# Minibinder variants against a bacterial protein-tyrosine-phosphatase

Target, a bacterial protein-tyrosine-phosphatase: MKSFLFVCLGNICRSPTAEAVFKFQAKQAGYDFKVSSAGTGAWHEGEPPDERSIKAGMKRGYDFQGQISRKISQKDFLEYDYILAMDKSNYQDLIMMCPEYLVPKISLFLNFSTGSRLDEVPDPYYGGKDGFNDVLDLIEQASEGLILSLN

Starting binder: RLPTLEEFFEEYRKRFDRFLDSEIQEFKDLVDSGMMSPKSEEAFLERFERHVKDFMKDFEYRRERLLERLKQ

Modelled complex:
Amino acid sequence: MKSFLFVCLGNICRSPTAEAVFKFQAKQAGYDFKVSSAGTGAWHEGEPPDERSIKAGMKRGYDFQGQISRKISQKDFLEYDYILAMDKSNYQDLIMMCPEYLVPKISLFLNFSTGSRLDEVPDPYYGGKDGFNDVLDLIEQASEGLILSLN
Amino acid sequence: RLPTLEEFFEEYRKRFDRFLDSEIQEFKDLVDSGMMSPKSEEAFLERFERHVKDFMKDFEYRRERLLERLKQ
């Protein structure tokens, strides 16, 4: 059974959304994967996803129930087959803490997108309300591409 | 509902404590694993400084939203 970890800074906006979207799309494609998310920063640990992310995702039918922010740990690099960074800053943070032989598990999430000109999922936390829908669009596309790559 | 000013500061005290505890633990883990060198120490401090800025950006964003609600 393949396992996937989505990683952003706070684990309240981007990576919880990627977790919810990927769980849904993988199930629709007939897969039963282990899926989680985590943050490179710890200050939101113990908190649920940002209400704006939940609102935008639930409008599209995605489920965020039970998600709680957590900081990525050394055990995660062993436990997960795919570690998917939302942006280049997340990627660099992961590379710094990851044992060298496990680094190949880490990639930018949008590398799996077939149609996006962007290679990073922008952080919507400080932006206006439209940013959460834009992030959702990018995540859906990359998630679909990731699932197709597994066939 | 709006938090009191005390609740707001206490929220951010807890967030900062979690941040510092996490950084201290990560540093210890890198030392224990033999991954710490003068170059990796410099990189760790540079990342720490970037994350302090990220934390402060979070705080300032929430502070401004609180001020906006108080003016209404």
């Amino acid at each position: 059974m393949k396992s996937f970890l989505f990683v952003c800074l706070g684990n309240i906006c981007r990576s919880p959304t990627a977790e919810a979207v990927f769980k849904f799309q993988a199930k629709q494609a007939g897969y039963d994967f282990k899926v989680s998310s985590a943050g490179t920063g710890a200050w939101h640990e113990g908190e649920p996803p940002d209400e704006r992310s939940i609102k935008a995702g639930m409008k599209r039918g995605y489920d965020f129930q039970g998600q709680i922010s957590r900081k990525i740990s050394q055990k995660d690099f062993l436990e997960y087959d795919y570690i998917l960074a939302m942006d280049k800053s997340n990627y660099q943070d992961l590379i710094m803490m990851c044992p060298e032989y496990l680094v190949p598990k880490i990639s930018l999430f949008l590398n799996f997108s077939t149609g996006s000109r962007l290679d990073e999922v922008p952080d919507p936390y400080y932006g206006g309300k439209d940013g959460f829908n834009d992030v959702l669009d990018l995540i859906e596309q990359a998630s679909e591409g990731l699932i197709l790559s597994l066939n | 509902r709006l938090p009191t000013l005390e609740e707001f500061f206490e929220e951010y005290r807890k967030r900062f404590d979690r941040f510092l505890d996490s950084e201290i633990q990560e540093f210890k883990d890198l030392v224990d694993s033999g991954m710490m060198s003068p170059k990796s120490e410099e990189a760790f401090l540079e990342r720490f400084e970037r994350h302090v800025k990220d934390f402060m950006k979070d705080f300032e964003y929430r502070r401004e939203r609180l001020l906006e609600r108080l003016k209404q």

All structures and changes in binding described here were computed, not measured.

## 1. R47→H

Binder R47, in helix 2, rested against target D93 and M96. With histidine there, the model found binding about as likely as before, and the starting design remained the template. H47 kept the M96 contact and hydrogen-bonded to D93, suggesting that a shorter polar side chain could do arginine's job.

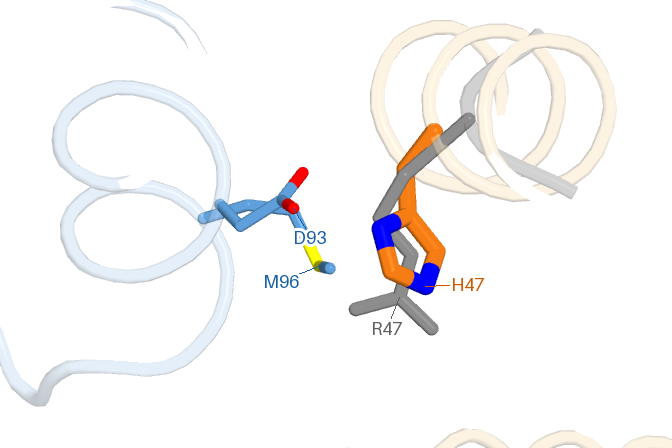
R47→H beside target D93 and M96, with the old side chain gray, the new one orange and target residues blue. Each close-up shows one of several predicted models, with close polar atoms joined by dashes; the description keeps to bonds found in a majority of the models.

## 2. H51→T

Binder H51, in helix 2, lay against target T40 and W43 and hydrogen-bonded to D93. The threonine variant was less likely to bind, by the model, and was dropped. T51 touched only W43, probably being too short to bridge the tryptophan and the aspartate as the histidine ring had.

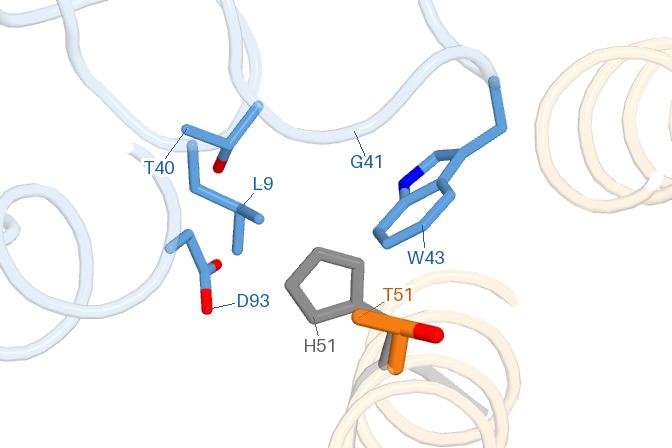
H51→T with target L9, T40, G41, W43 and D93.

## 3. R15→I and L30→R

Both mutations fell in binder helix 1, where R15 leaned on target W43 and formed a salt bridge with E47, while L30 grazed M96. Predicted binding became far less likely, and the template stood. The model could not place this variant reliably, so its contacts offered no explanation. Losing the charge near E47 or adding one beside the hydrophobic M96 could each have hurt.

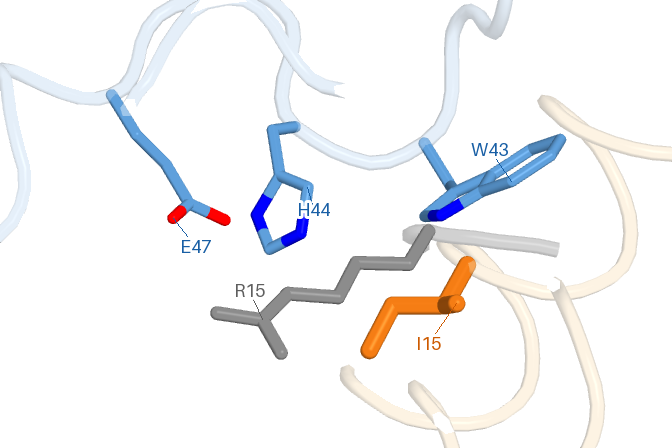
R15→I near target W43, H44 and E47.

## 4. D54→Y and D58→V

In binder helix 2, D54 touched target L9 and W43, while D58 hydrogen-bonded to H44 and Y125 and made a backbone hydrogen bond with Y126. The model rated the variant less likely to bind, and it was set aside.

Y54 kept the old contacts and added a hydrogen bond to target H44. V58 touched H44 and Y125 but made none of the aspartate's hydrogen bonds. Losing that polar network was a plausible cause, though neither mutation was tested alone.

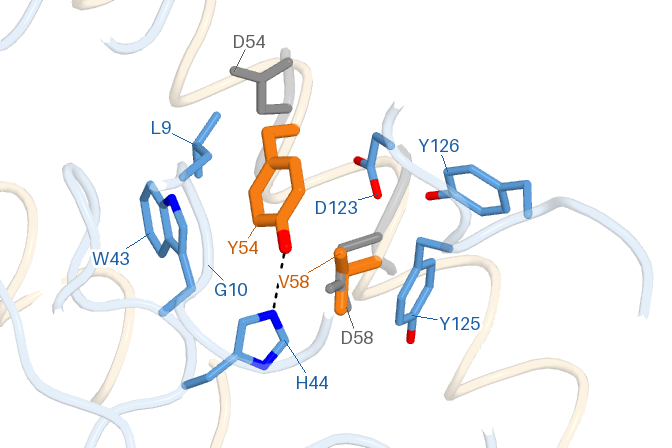
D54→Y and D58→V among target L9, G10, W43, H44, D123, Y125 and Y126.

## 5. L20→I and D54→E

Binder L20, in helix 1, had no lasting contact with the target, whereas D54 sat against target L9 and W43. This pair was more likely to bind, by the model, and became the template.

I20 also stayed clear of the target, and E54 kept the same partners. Glutamate's extra methylene may have fitted them better while preserving the charge, but the contacts did not explain the gain or show which mutation supplied it.

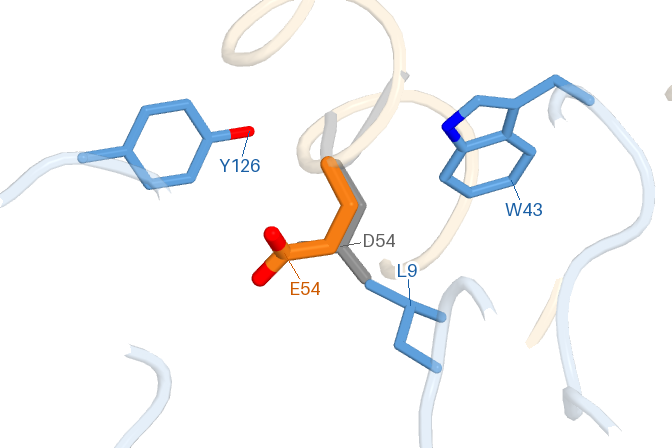
D54→E with target L9, W43 and Y126.

## 6. R15→D and L30→I

Binder R15 paired with target E47 and touched W43, and in this template L30 lay against target M97. Binding was far less likely in the prediction, so neither mutation was kept.

D15 still touched W43 but put a negative charge next to E47, while I30 contacted M96. Binder R18 also lost its salt bridge to E47. Repulsion in place of attraction seemed the likeliest cause, although I30 may have contributed.

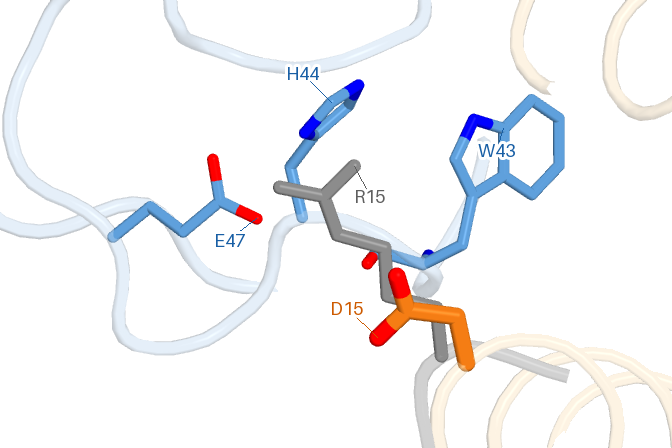
R15→D beside target W43, H44 and E47.

## 7. R15→Y and E54→K

This variant replaced binder R15, the partner of target E47 and W43, along with E54, which rested on target L9 and W43. The model judged it far less likely to bind, leaving the template unchanged.

Y15 hydrogen-bonded to W43 but could not form the E47 salt bridge. K54 kept its neighbors, reached target Y126 and paired with D123. Further along the interface, binder E26 and M35 lost touch with target M97 and P99. The new contacts apparently did not make up for those lost, though the two mutations' effects could not be separated.

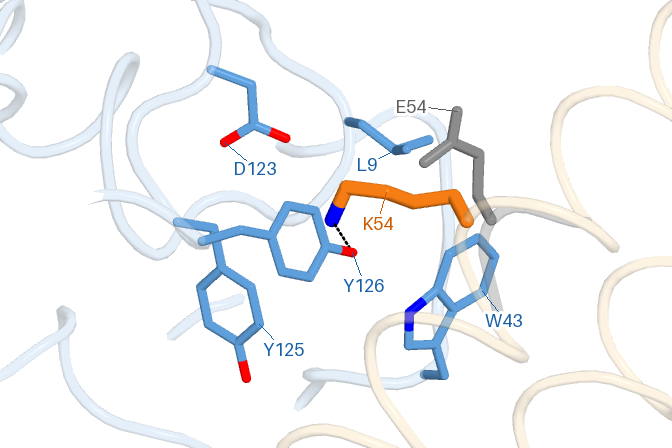
E54→K with target L9, W43, D123, Y125 and Y126.

## 8. R50→Q and Y61→N

In binder helix 2, R50 hydrogen-bonded to target S89 and formed a salt bridge with D93. Y61 hydrogen-bonded to target R52 and lay against Y125 and Y126. The variant came out less likely to bind in the model and was discarded.

Q50 made no lasting contact, but binder R47 took over the bonds to S89 and D93. N61 retained only Y126. With R50's role covered, the missing tyrosine looked the more probable cause.

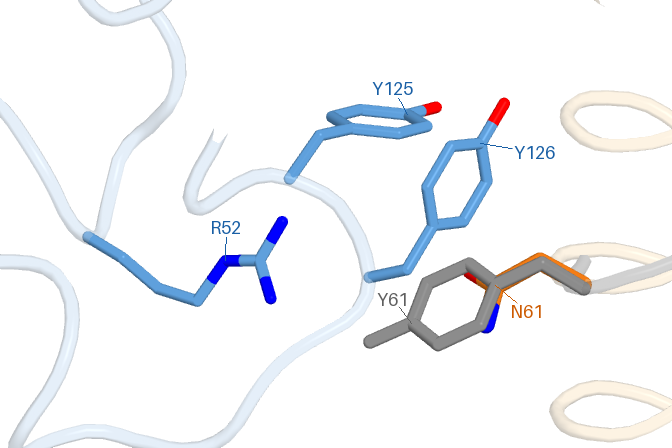
Y61→N near target R52, Y125 and Y126.

## 9. R15→K and K57→R

Binder R15 contacted target W43 and E47, while K57, in helix 2, lay on target Y126. By the model, the swaps made binding more likely, and both joined L20→I and D54→E in the template.

K15 preserved the W43 contact and the E47 salt bridge and added a hydrogen bond to target H44. R57 stayed on Y126, where its flat guanidinium group may have suited the ring. Either could have helped. Unlike isoleucine, aspartate and tyrosine, lysine kept position 15 positive, consistent with a need for that charge.

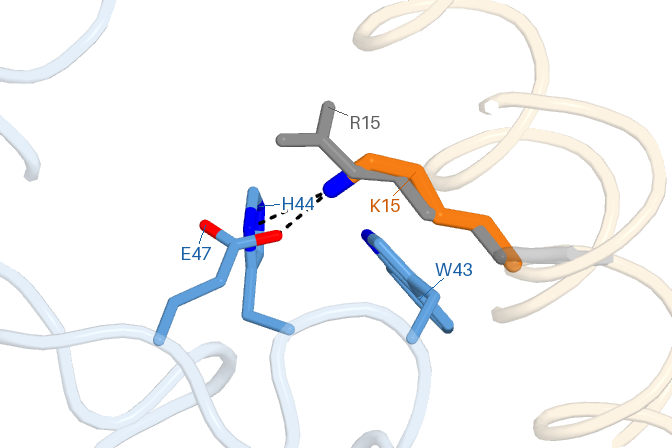
R15→K with target W43, H44 and E47.

## 10. E26→K and F55→I

Binder E26, in helix 1, formed a salt bridge with target K71 and touched M97. F55, in helix 2, sat against target W43. The prediction made this variant far less likely to bind, and it was not kept.

No dependable bound arrangement emerged. Lysine could have repelled K71, and isoleucine could have fitted the tryptophan less well than an aromatic ring, but both explanations remained conjecture.

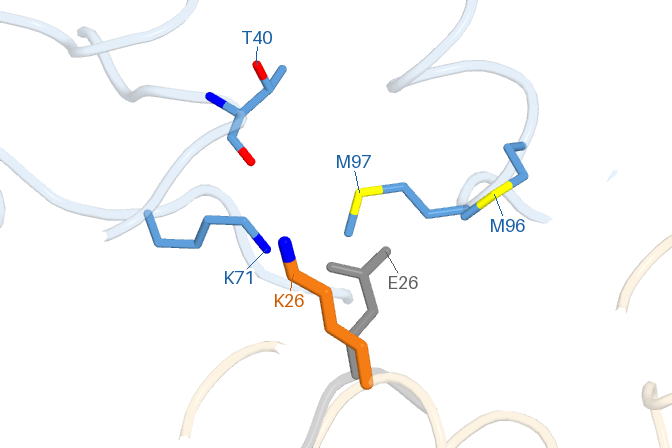
E26→K, with the variant overlaid on the template's pose, near target T40, K71, M96 and M97.

## 11. R47→L

In the template, binder R47 touched target D93 and M96 and lay close to the similarly charged K71. Leucine left the binder less likely to bind, by the model, so arginine stayed.

L47 kept both contacts and removed the like-charge pairing, while hydrogen bonds from binder S22 to target K71 and binder D58 to target W43 disappeared. Since histidine had been tolerated in the starting design, the position probably needed a polar group beside D93.

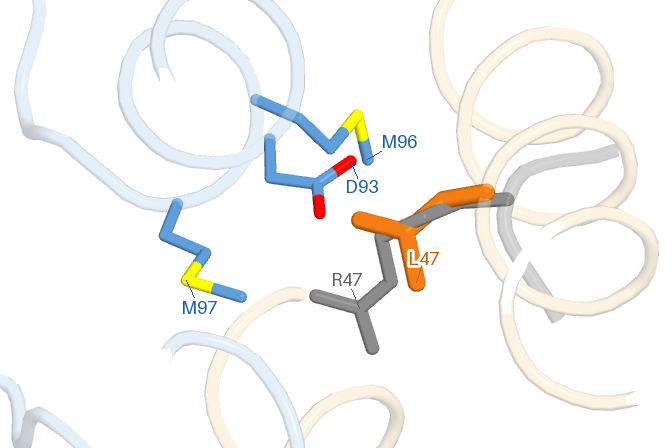
R47→L beside target D93, M96 and M97.

## 12. R50→Q and R62→E

Binder R50 bonded to target S89 and D93, while R62, also in helix 2, only brushed target Y125. The modelled likelihood of binding was about the same, and the template was retained.

Q50 again lost contact with the target, and E62 hydrogen-bonded to Y125. Either R50's bonds mattered little or E62 compensated. The result added weight, without proof, to Y61→N as the cause of the loss in variant 8.

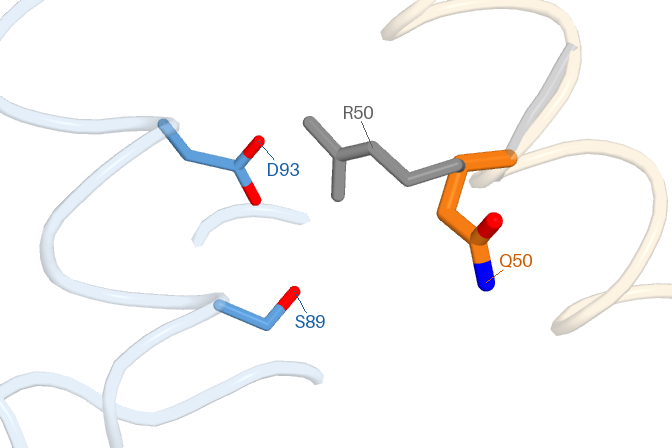
R50→Q with target S89 and D93.

## 13. A43→E

Binder A43, in helix 2, scarcely reached target M96. Glutamate left the variant about as likely to bind, by the model, and was not adopted. E43 lay against M96, but its carboxylate gained no partner, which may explain why the added contact brought no clear benefit.

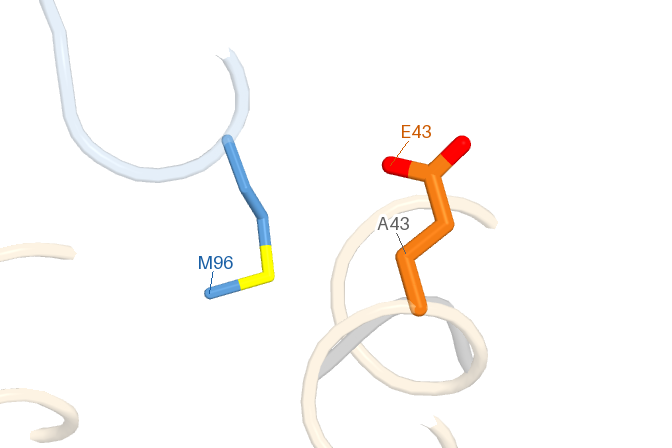
A43→E beside target M96.

## 14. M35→F and Y61→Q

M35, in the binder's loop, rested on target C98 and P99. Binder Y61 contacted target R52, Y125 and Y126. Together the mutations made binding far less likely in the model, and both were dropped.

F35 lost steady contact with the target. Q61 still touched both tyrosines but, like N61 before it, lacked the hydrogen bond to R52. Weakening both ends of the interface at once may have accounted for the size of the loss.

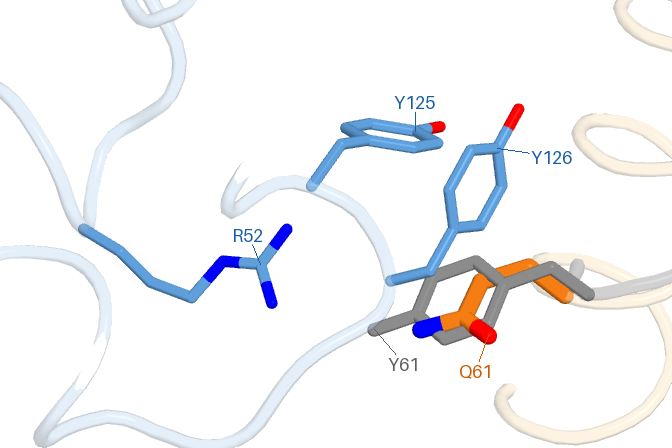
Y61→Q with target R52, Y125 and Y126.

## 15. F19→I

Binder F19, in helix 1, lay against target W43. This mutation alone made the variant far less likely to bind, by the model, so phenylalanine was kept.

I19 still touched W43, but binder H51 lost target T40, and binder D58 lost its hydrogen bonds to target W43 and H44. The aromatic ring probably shaped the fit around the tryptophan in a way that a smaller, branched side chain could not.

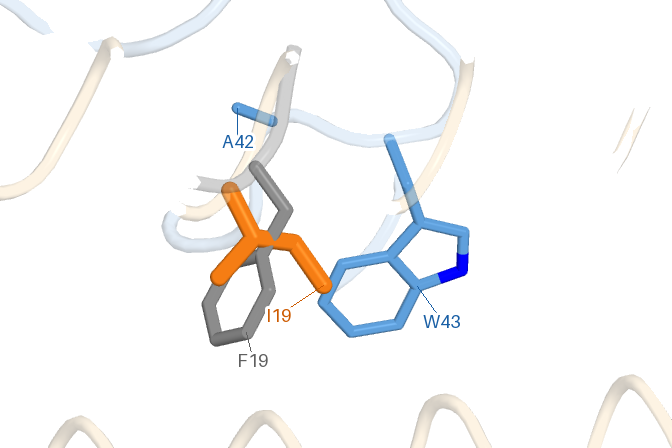
F19→I near target A42 and W43.

## 16. S40→R

Binder S40, in helix 2, had no persistent contact with the target. With arginine there, the model found the variant more likely to bind, and it became the template.

R40 lay along target M96 and hydrogen-bonded to the backbone of M96 and C98, while binder A43 also settled against M96. Arginine's length probably let it reach backbone carbonyls that serine could not, extending the interface.

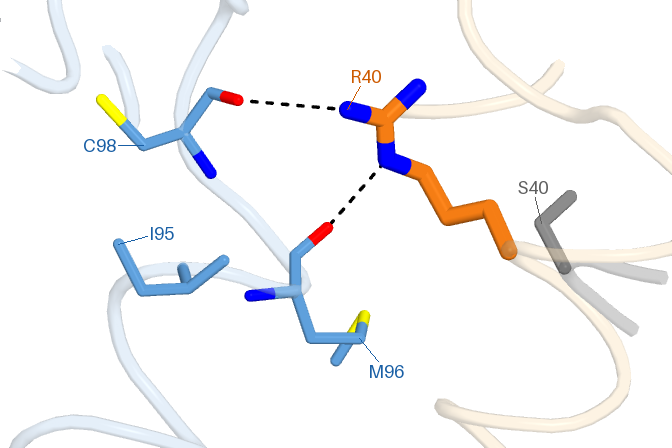
S40→R with target I95, M96 and C98.

## The final design and what the target favors

The best design carried R15→K, L20→I, S40→R, D54→E and K57→R. It had a confidently predicted interface and was far more likely to bind than the starting design, by the model.

Final binder: RLPTLEEFFEEYRKKFDRFIDSEIQEFKDLVDSGMMSPKREEAFLERFERHVKEFMRDFEYRRERLLERLKQ

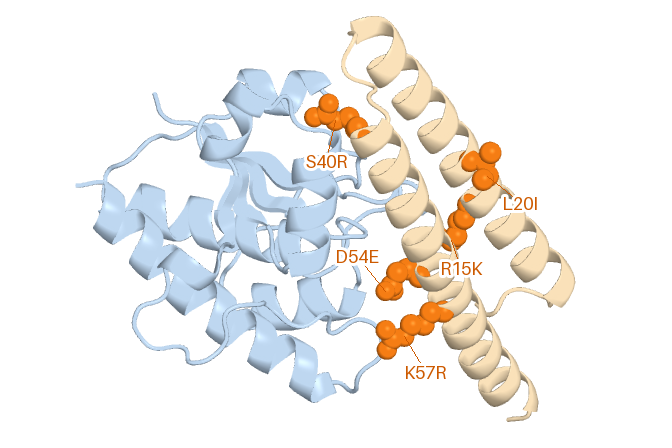
The whole final complex, with the target pale blue, the binder pale orange and the side chains that differ from the start as orange spheres.

The predictions favored a close fit around target W43, made by binder K15, F19, H51, E54 and F55. Single mutations supported an aromatic ring at 19 and a histidine at 51 that also reached target D93. Near target M96, they favored arginine at 40 and a polar residue, arginine or histidine, at 47.

Paired mutations gave less certain support to a positive charge at binder 15 facing target E47, an acidic residue at 54, and D58 and Y61 against target H44, R52, Y125 and Y126. Binder E26, M35 and F55 were changed only in pairs that fared much worse, so keeping them was the cautious choice. Positions 43, 50 and 62 appeared more tolerant.

The predictions disfavored removing or reversing the charge at 15, shrinking the rings at 19, 51 or 61, and putting hydrophobic side chains in place of the polar ones at 47 or 58.